User: The target is a DUF1697 domain-containing protein from Secundilactobacillus.

Target sequence: MKIMLLRGVNVGGKRRLKMADVRQLFTESGHPEAETIGATGVIIYDDPQEKIEMTLPEDIETLVVDEQVIRQALQALPEWWRQDDGWRHNAIFLLNDVKAEAVMSHVGDLNDEYEAVFLTQNIIFWSSSFADRKGYFKSEYSKLMKNPYYKQMTIRNGNTLEKIIAKIDKMKATK

Starting minibinder: MYSFEEVAYLAAKLYRRLERRGDRRGMRAFDRRWRKADRAERYSDEPNEALDDFYRLVERMMR

This is the structural model for those sequences.
Amino acid sequence: MKIMLLRGVNVGGKRRLKMADVRQLFTESGHPEAETIGATGVIIYDDPQEKIEMTLPEDIETLVVDEQVIRQALQALPEWWRQDDGWRHNAIFLLNDVKAEAVMSHVGDLNDEYEAVFLTQNIIFWSSSFADRKGYFKSEYSKLMKNPYYKQMTIRNGNTLEKIIAKIDKMKATK
Amino acid sequence: MYSFEEVAYLAAKLYRRLERRGDRRGMRAFDRRWRKADRAERYSDEPNEALDDFYRLVERMMR
């Protein structure tokens, strides 16, 4: 299955995109099976031929990810990604074929006390200790918005990734 | 409205000012709103209302 990620939807008051309207657009594009997770623009749909064509109601930027990319990344992630120790686990998806290495070439030395990074080719997994704001302000993560590729980033938490895979498994089980 | 990363970047300036002034009450108010916004961001796929509250605090105190 495929996952479409919408960048910047329902963050702040400027764009109010209802997920019911998004699901209707997918139905009209030949994907009545499409399912959404939450309200931040995560859509799961079955498109093995990569034939979907649609126009979103605004100039919303999108990224399509194959489910196997997420599954393989989750299998390869280090143990610190799964620790429930107050760290926040963020997956940074990169639009327009931007590579994780290009982003990281602008990042200084990580602060090992407060953050950890794992890279795939197109996804940056970056966990940080957000409960300690002093530590956060010392991290390279706190400078993310200054990165030249920041506008090419769409961020989801680790719980969302697990929900994506669980939803796909459920959808396949009911076929 | 801004992402957590954008609000936090602006909030760093406020926090440094509060530290310089020794404004412990302001720092406690800052920390309460930070923790609420962080908790929501960590566990939710929904719009983060606590982040909006934090951003309003940052704006008000930076004036």

Model: All structures and outcomes here are computed predictions, with no laboratory measurement behind them.

User: What does E5Y+E6Y+Y9W do to the binder?

Model: The predicted effect is negative. Y5 reaches further, to the target's N90, F130 and I155, but Y6 loses target Y150 and W9 loses target K146. Larger rings may fit this helix face poorly, though no single change can be blamed.

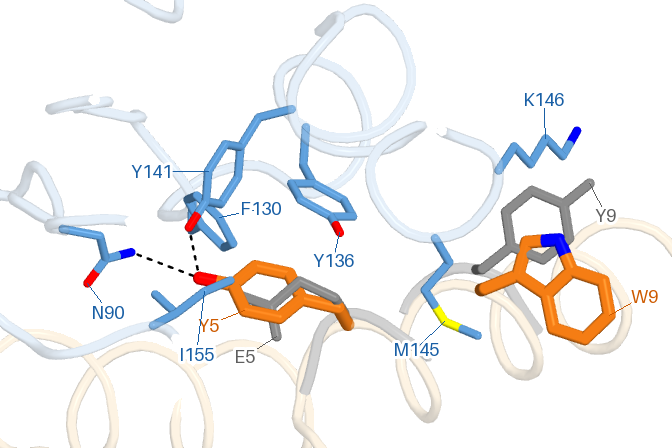
E5Y and Y9W near target N90, Y141 and M145, with old side chains gray, new ones orange and target residues blue. These views use one predicted model apiece and draw its polar contacts as dashes; only those that persist from model to model count as bonds in the text.

User: And Y15D+D31E?

Model: The predicted effect is neutral. In the first helix, D15 trades tyrosine's hydrogen bond and packing with target R133 for salt bridges to R133 and K134. E31, in the second helix, keeps its bridge to R133 but loses packing, so gains and losses may cancel.

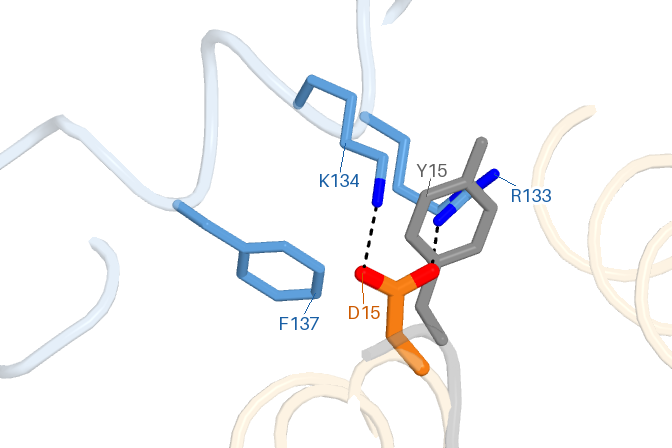
Y15D beside target R133, K134 and F137.

User: What about A11E+E46D?

Model: This variant is expected to be a much weaker binder, and it has no reliable placement. A11 only grazed target F137, and E46 target G38 and A39, so the old contacts don't explain the drop.

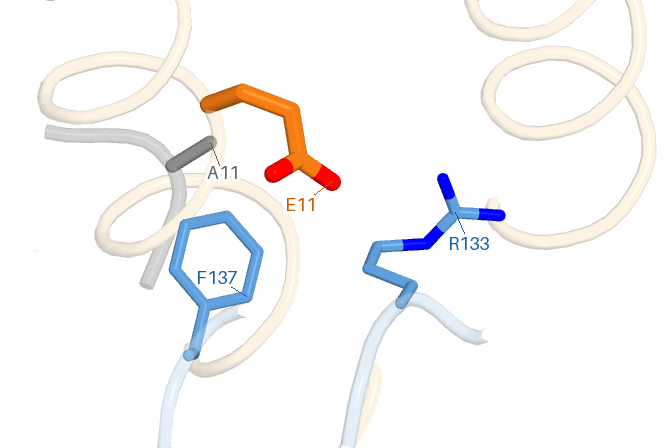
A11E with target R133 and F137.

User: What does D31E do alone?

Model: Its predicted effect is negative. The longer acid still packs and pairs with target R133, while binder D38 loses its salt bridge to target R88 and binder E5 gains one. The contacts offer no clear cause.

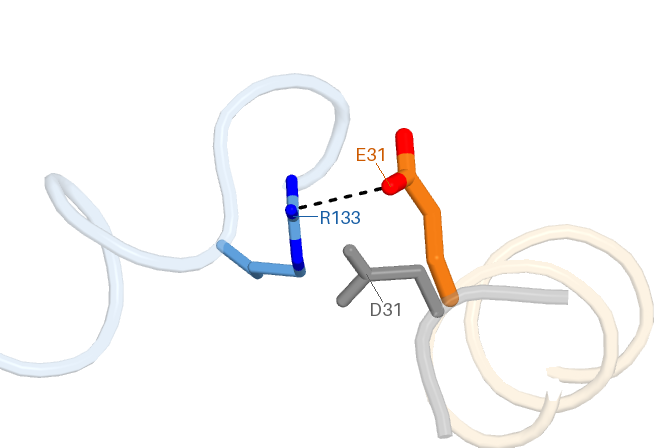
D31E next to target R133.

User: How does Y15D+M27L fare?

Model: It is expected to be a stronger binder and becomes the best design so far. D15 replaces a hydrogen bond to target R133 with a salt bridge and still packs against target F137. L27, like the methionine, only brushes R133. Charge pairing plausibly helps, but neither change is isolated.

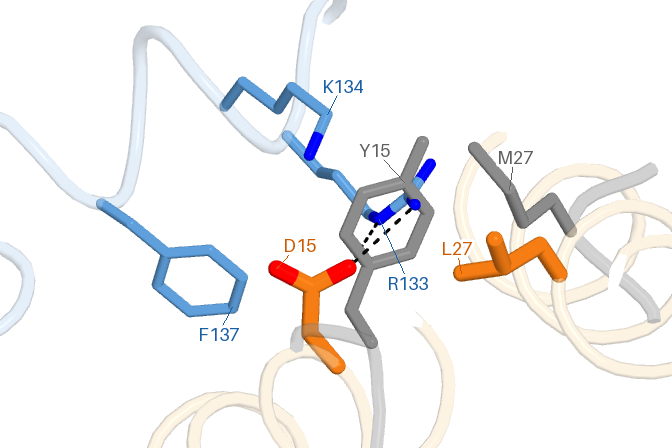
Y15D and M27L near target R133, K134 and F137.

User: On that design, what about S3M+R42Q+P47M?

Model: The predicted effect is strongly negative. The binder shifts: M3 settles against target V11, Q42 leaves target G86 and N157 for R88, and M47 loses proline's packing on target N10. Replacing a rigid proline may unsettle the loop, though the other changes could contribute.

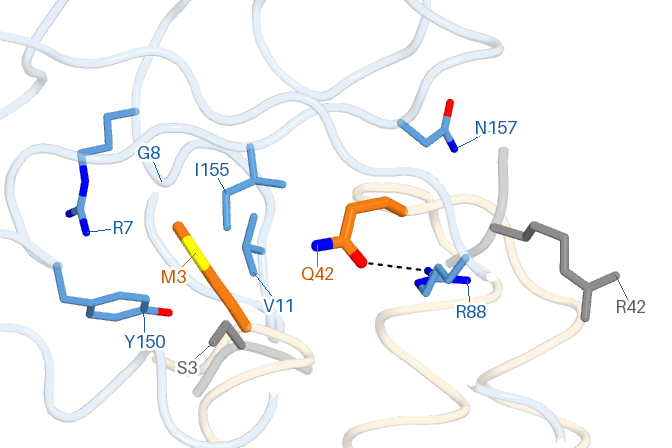
R42Q and S3M near target V11, R88 and N157, with the old binder laid onto the new pose.

User: And S3T?

Model: No real change is predicted. Threonine's extra methyl packs against target V11, which serine hardly reached, apparently adding little.

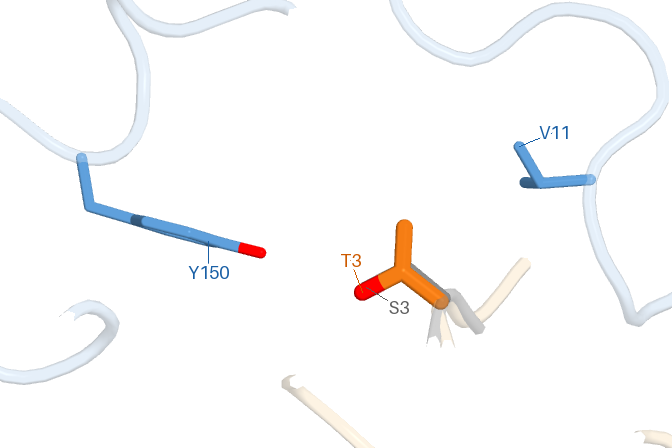
S3T with target V11 and Y150.

User: What does D38A do?

Model: The predicted effect is positive, making this the best design so far. This second-helix position gives up its salt bridge to target R88 but stays against target F130, which binder W34 now also packs on. A small nonpolar side chain probably suits that aromatic neighbor better than an acid, which is costly to strip of water.

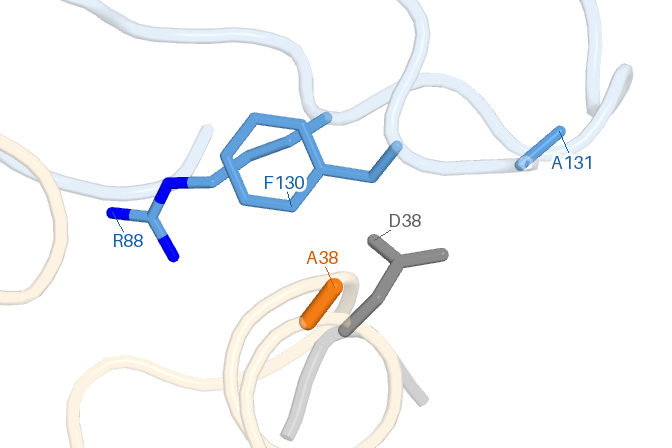
D38A beside target R88, F130 and A131.

User: What about E41R?

Model: Predicted binding stays about level. The backbone hydrogen bond to target R88 and the packing on target F130 both survive. New packing against R88 may offset bringing like charges together.

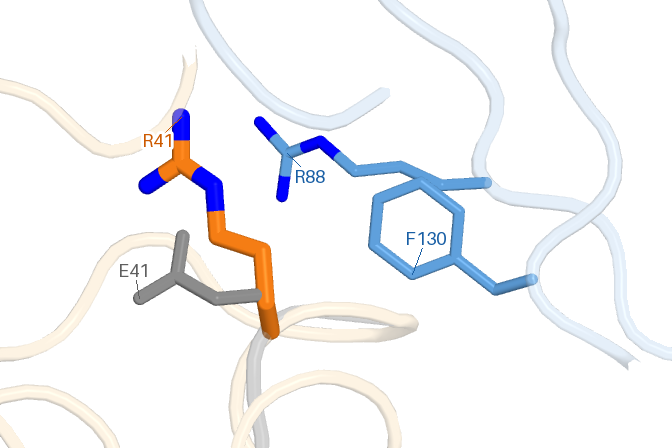
E41R with target R88 and F130.

User: And Y43K?

Model: Its predicted effect is neutral. This loop residue exchanges a hydrogen bond and packing with target D84 for a salt bridge, while its backbone still holds target N159. Either chemistry seems acceptable.

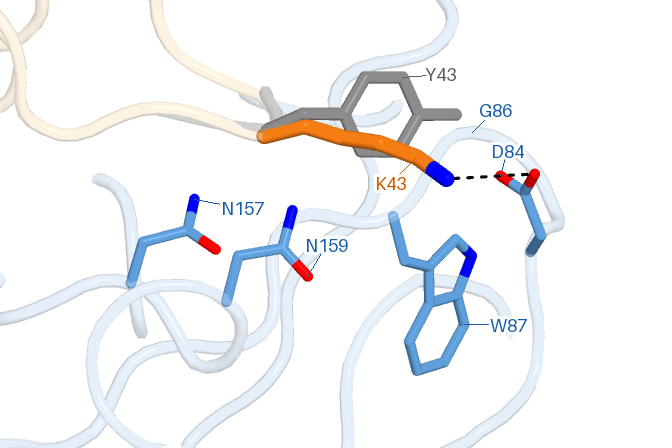
Y43K near target D84 and N159.

User: How about Y2K+D31E+W34F?

Model: The variant is expected to bind about as well as the best design so far. K2, like the tyrosine, hardly engages the target. E31 adds a hydrogen bond to the backbone of target R133, while the smaller F34 releases target F130 and A131 but keeps D132, R133, Y136 and F137.

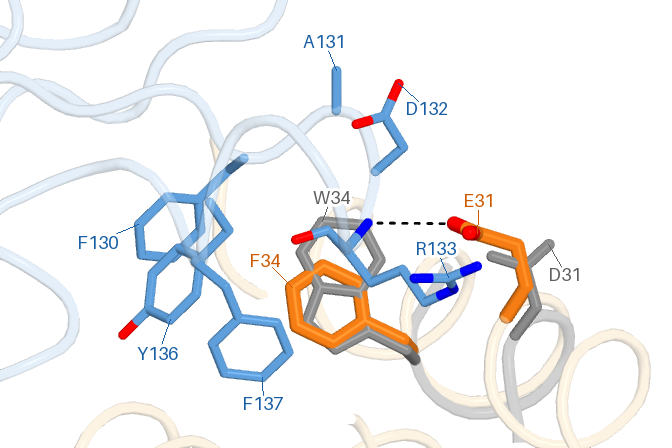
W34F and D31E near target F130, R133, Y136 and F137.

User: What does D15A+D45E do?

Model: It is expected to be a weaker binder. A15 cannot form the salt bridge to target R133, and in the loop E45 moves its bridge from target R88 to R156. Either the missing charge or the longer reach could be responsible.

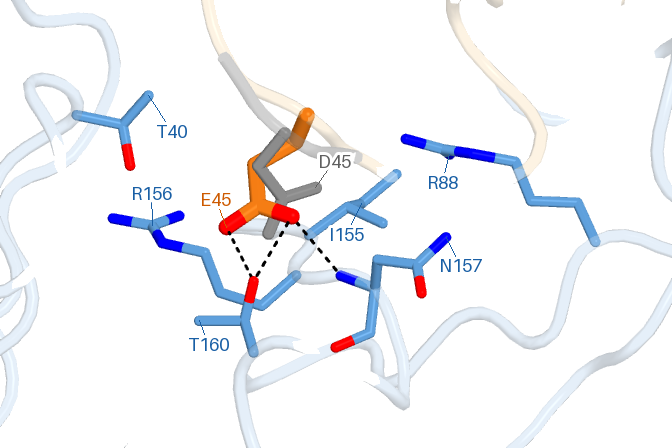
D45E among target T40, R88, R156 and T160.

User: And F4W+A8K+E46V?

Model: The predicted effect is sharply negative, leaving the binding geometry uncertain. F4 and A8 both rested on target Y136, where larger residues may not fit. E46 hydrogen-bonded to the backbone of target A39, which valine's side chain cannot do. These possibilities can't be separated.

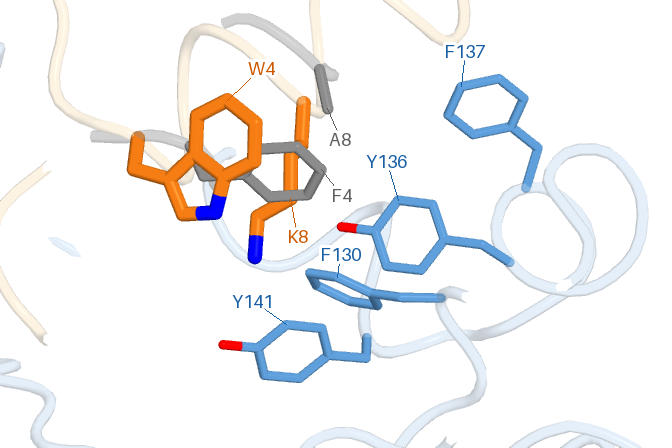
A8K and F4W near target F130, Y136 and F137.

User: What about R42H?

Model: The prediction is essentially unchanged. Histidine loses arginine's contacts with target F130 but hydrogen-bonds to target D84, perhaps compensating. The contacts with target G86 and N157 persist.

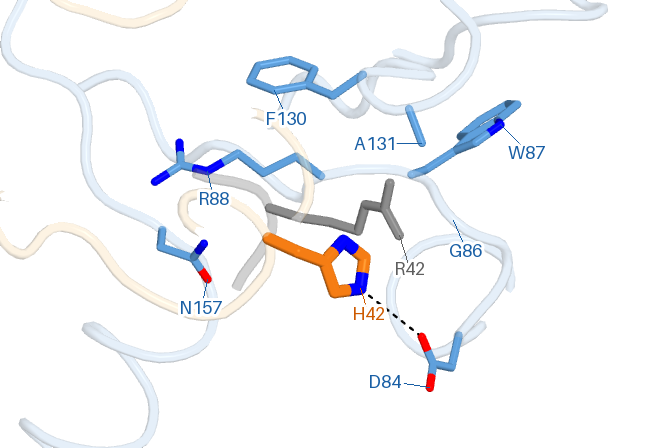
R42H near target D84, G86, F130 and N157.

User: And S44T?

Model: The predicted effect is neutral. This loop position loses its backbone hydrogen bond to target R88, suggesting that the bond is dispensable.

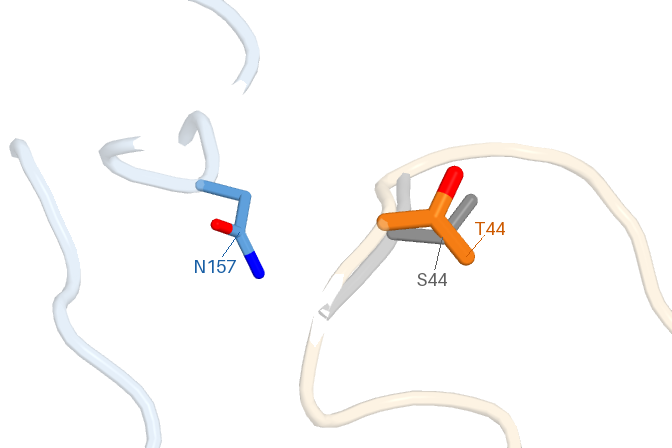
S44T beside target N157.

User: How does A8G+Y43K fare?

Model: It is expected to be neither stronger nor weaker as a binder. G8 gives up packing on target Y136, and K43 loses target D84 while keeping its backbone bond to N159. Y43K was neutral alone, so shrinking position 8 also seems tolerated.

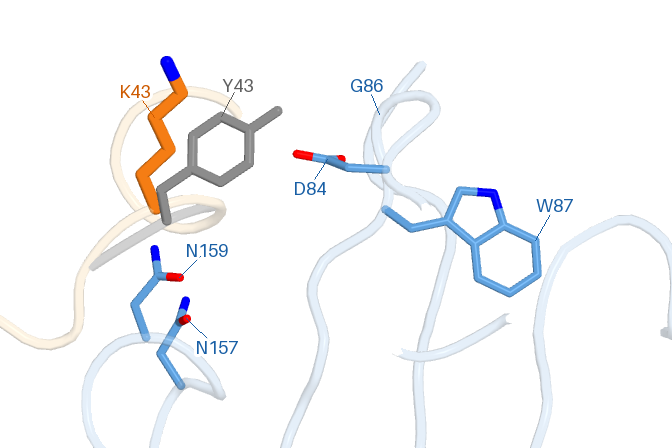
Y43K with target D84, N157 and N159.

User: What about F30L+D31E+W34F?

Model: This is expected to be a stronger binder, and it becomes the best design so far. L30 and F34 both leave target F137 but stay on R133, whose backbone E31 now hydrogen-bonds. Binder R35 gains packing on target D132. D31E+W34F was neutral alongside Y2K, so the smaller residue 30 may help this helix settle, though F30L is never tested alone.

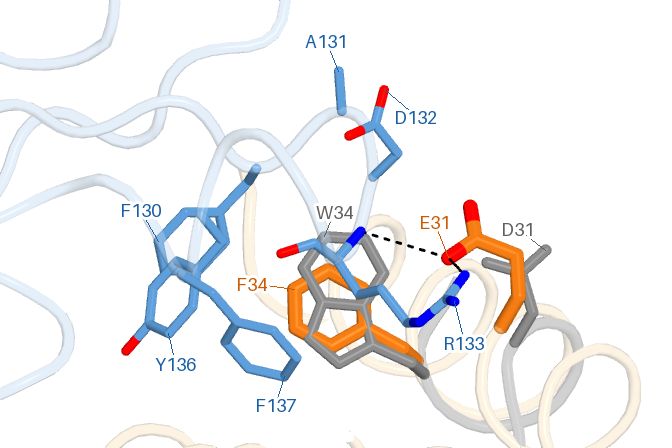
W34F and D31E near target D132, R133 and Y136.

User: And Y43K+P47L?

Model: The predicted effect is strongly negative, with no dependable docking position. Y43 had contacted target D84, and P47 target N10. Y43K was tolerated on the previous design, so suspicion falls on losing the proline, which may hold the loop in shape.

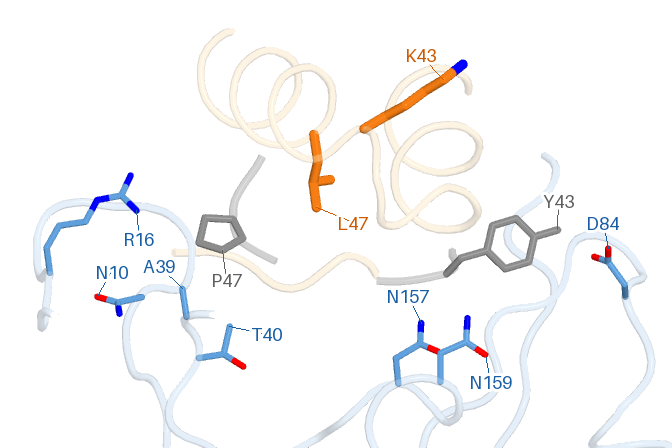
Y43K and P47L near target D84 and N10, with the variant laid onto the earlier design's pose.

User: What does M1I+E5L+E19D do?

Model: Little difference is predicted. I1 moves from target G8, V11 and R15 to R16, and the shorter D19 loses the salt bridge to target R133. L5 gives up a hydrogen bond to target Y141 but adds packing on L144, M145 and Y150, possibly balancing the losses.

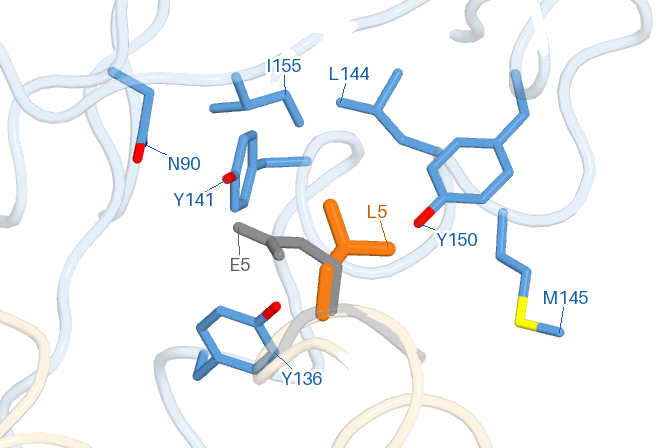
E5L among target Y141, L144, M145 and Y150.

User: Which design comes out best, and what does this target want?

Model: The best carries Y15D+M27L+F30L+D31E+W34F+D38A. It has a confidently modelled interface and is expected to be a much stronger binder than the start.

Final sequence: MYSFEEVAYLAAKLDRRLERRGDRRGLRALERRFRKAARAERYSDEPNEALDDFYRLVERMMR

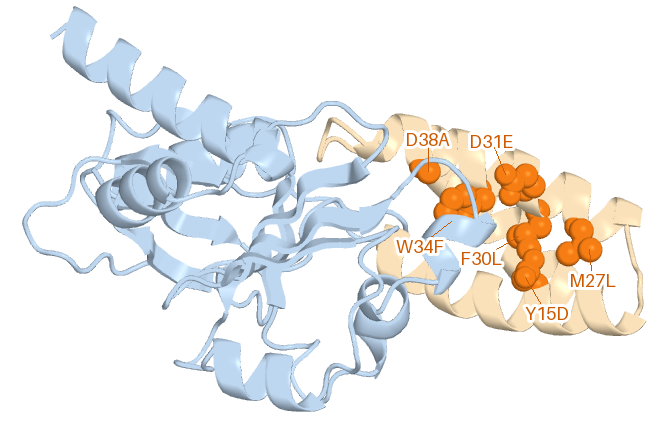
The final complex, with the target pale blue, the binder pale orange and side chains that differ from the start as orange spheres.

The predictions favor acids around the target's R133, supplied by binder D15, E19 and E31, although E31 appears in an improvement only together with L30 and F34. The target's aromatic patch of F130, Y136 and F137 suits nonpolar residues of fitting size: binder F4 and F34, with alanines at 8, 12 and 38. Alanine over aspartate at 38 is the only gain traced to a single change. Binder E5, E6 and Y9 cover target Y141, M145 and Y150.

In the binder's loop, the predictions favor keeping D45 for target R88 and T160, E46 for the backbone of A39, and P47 against N10. Binder positions 3 and 41 to 44 accept some substitutions without gain. They disfavor variants that crowd the first helix with larger residues, remove the acid at 15, or alter positions 45 to 47, though each of those warnings comes from combined changes.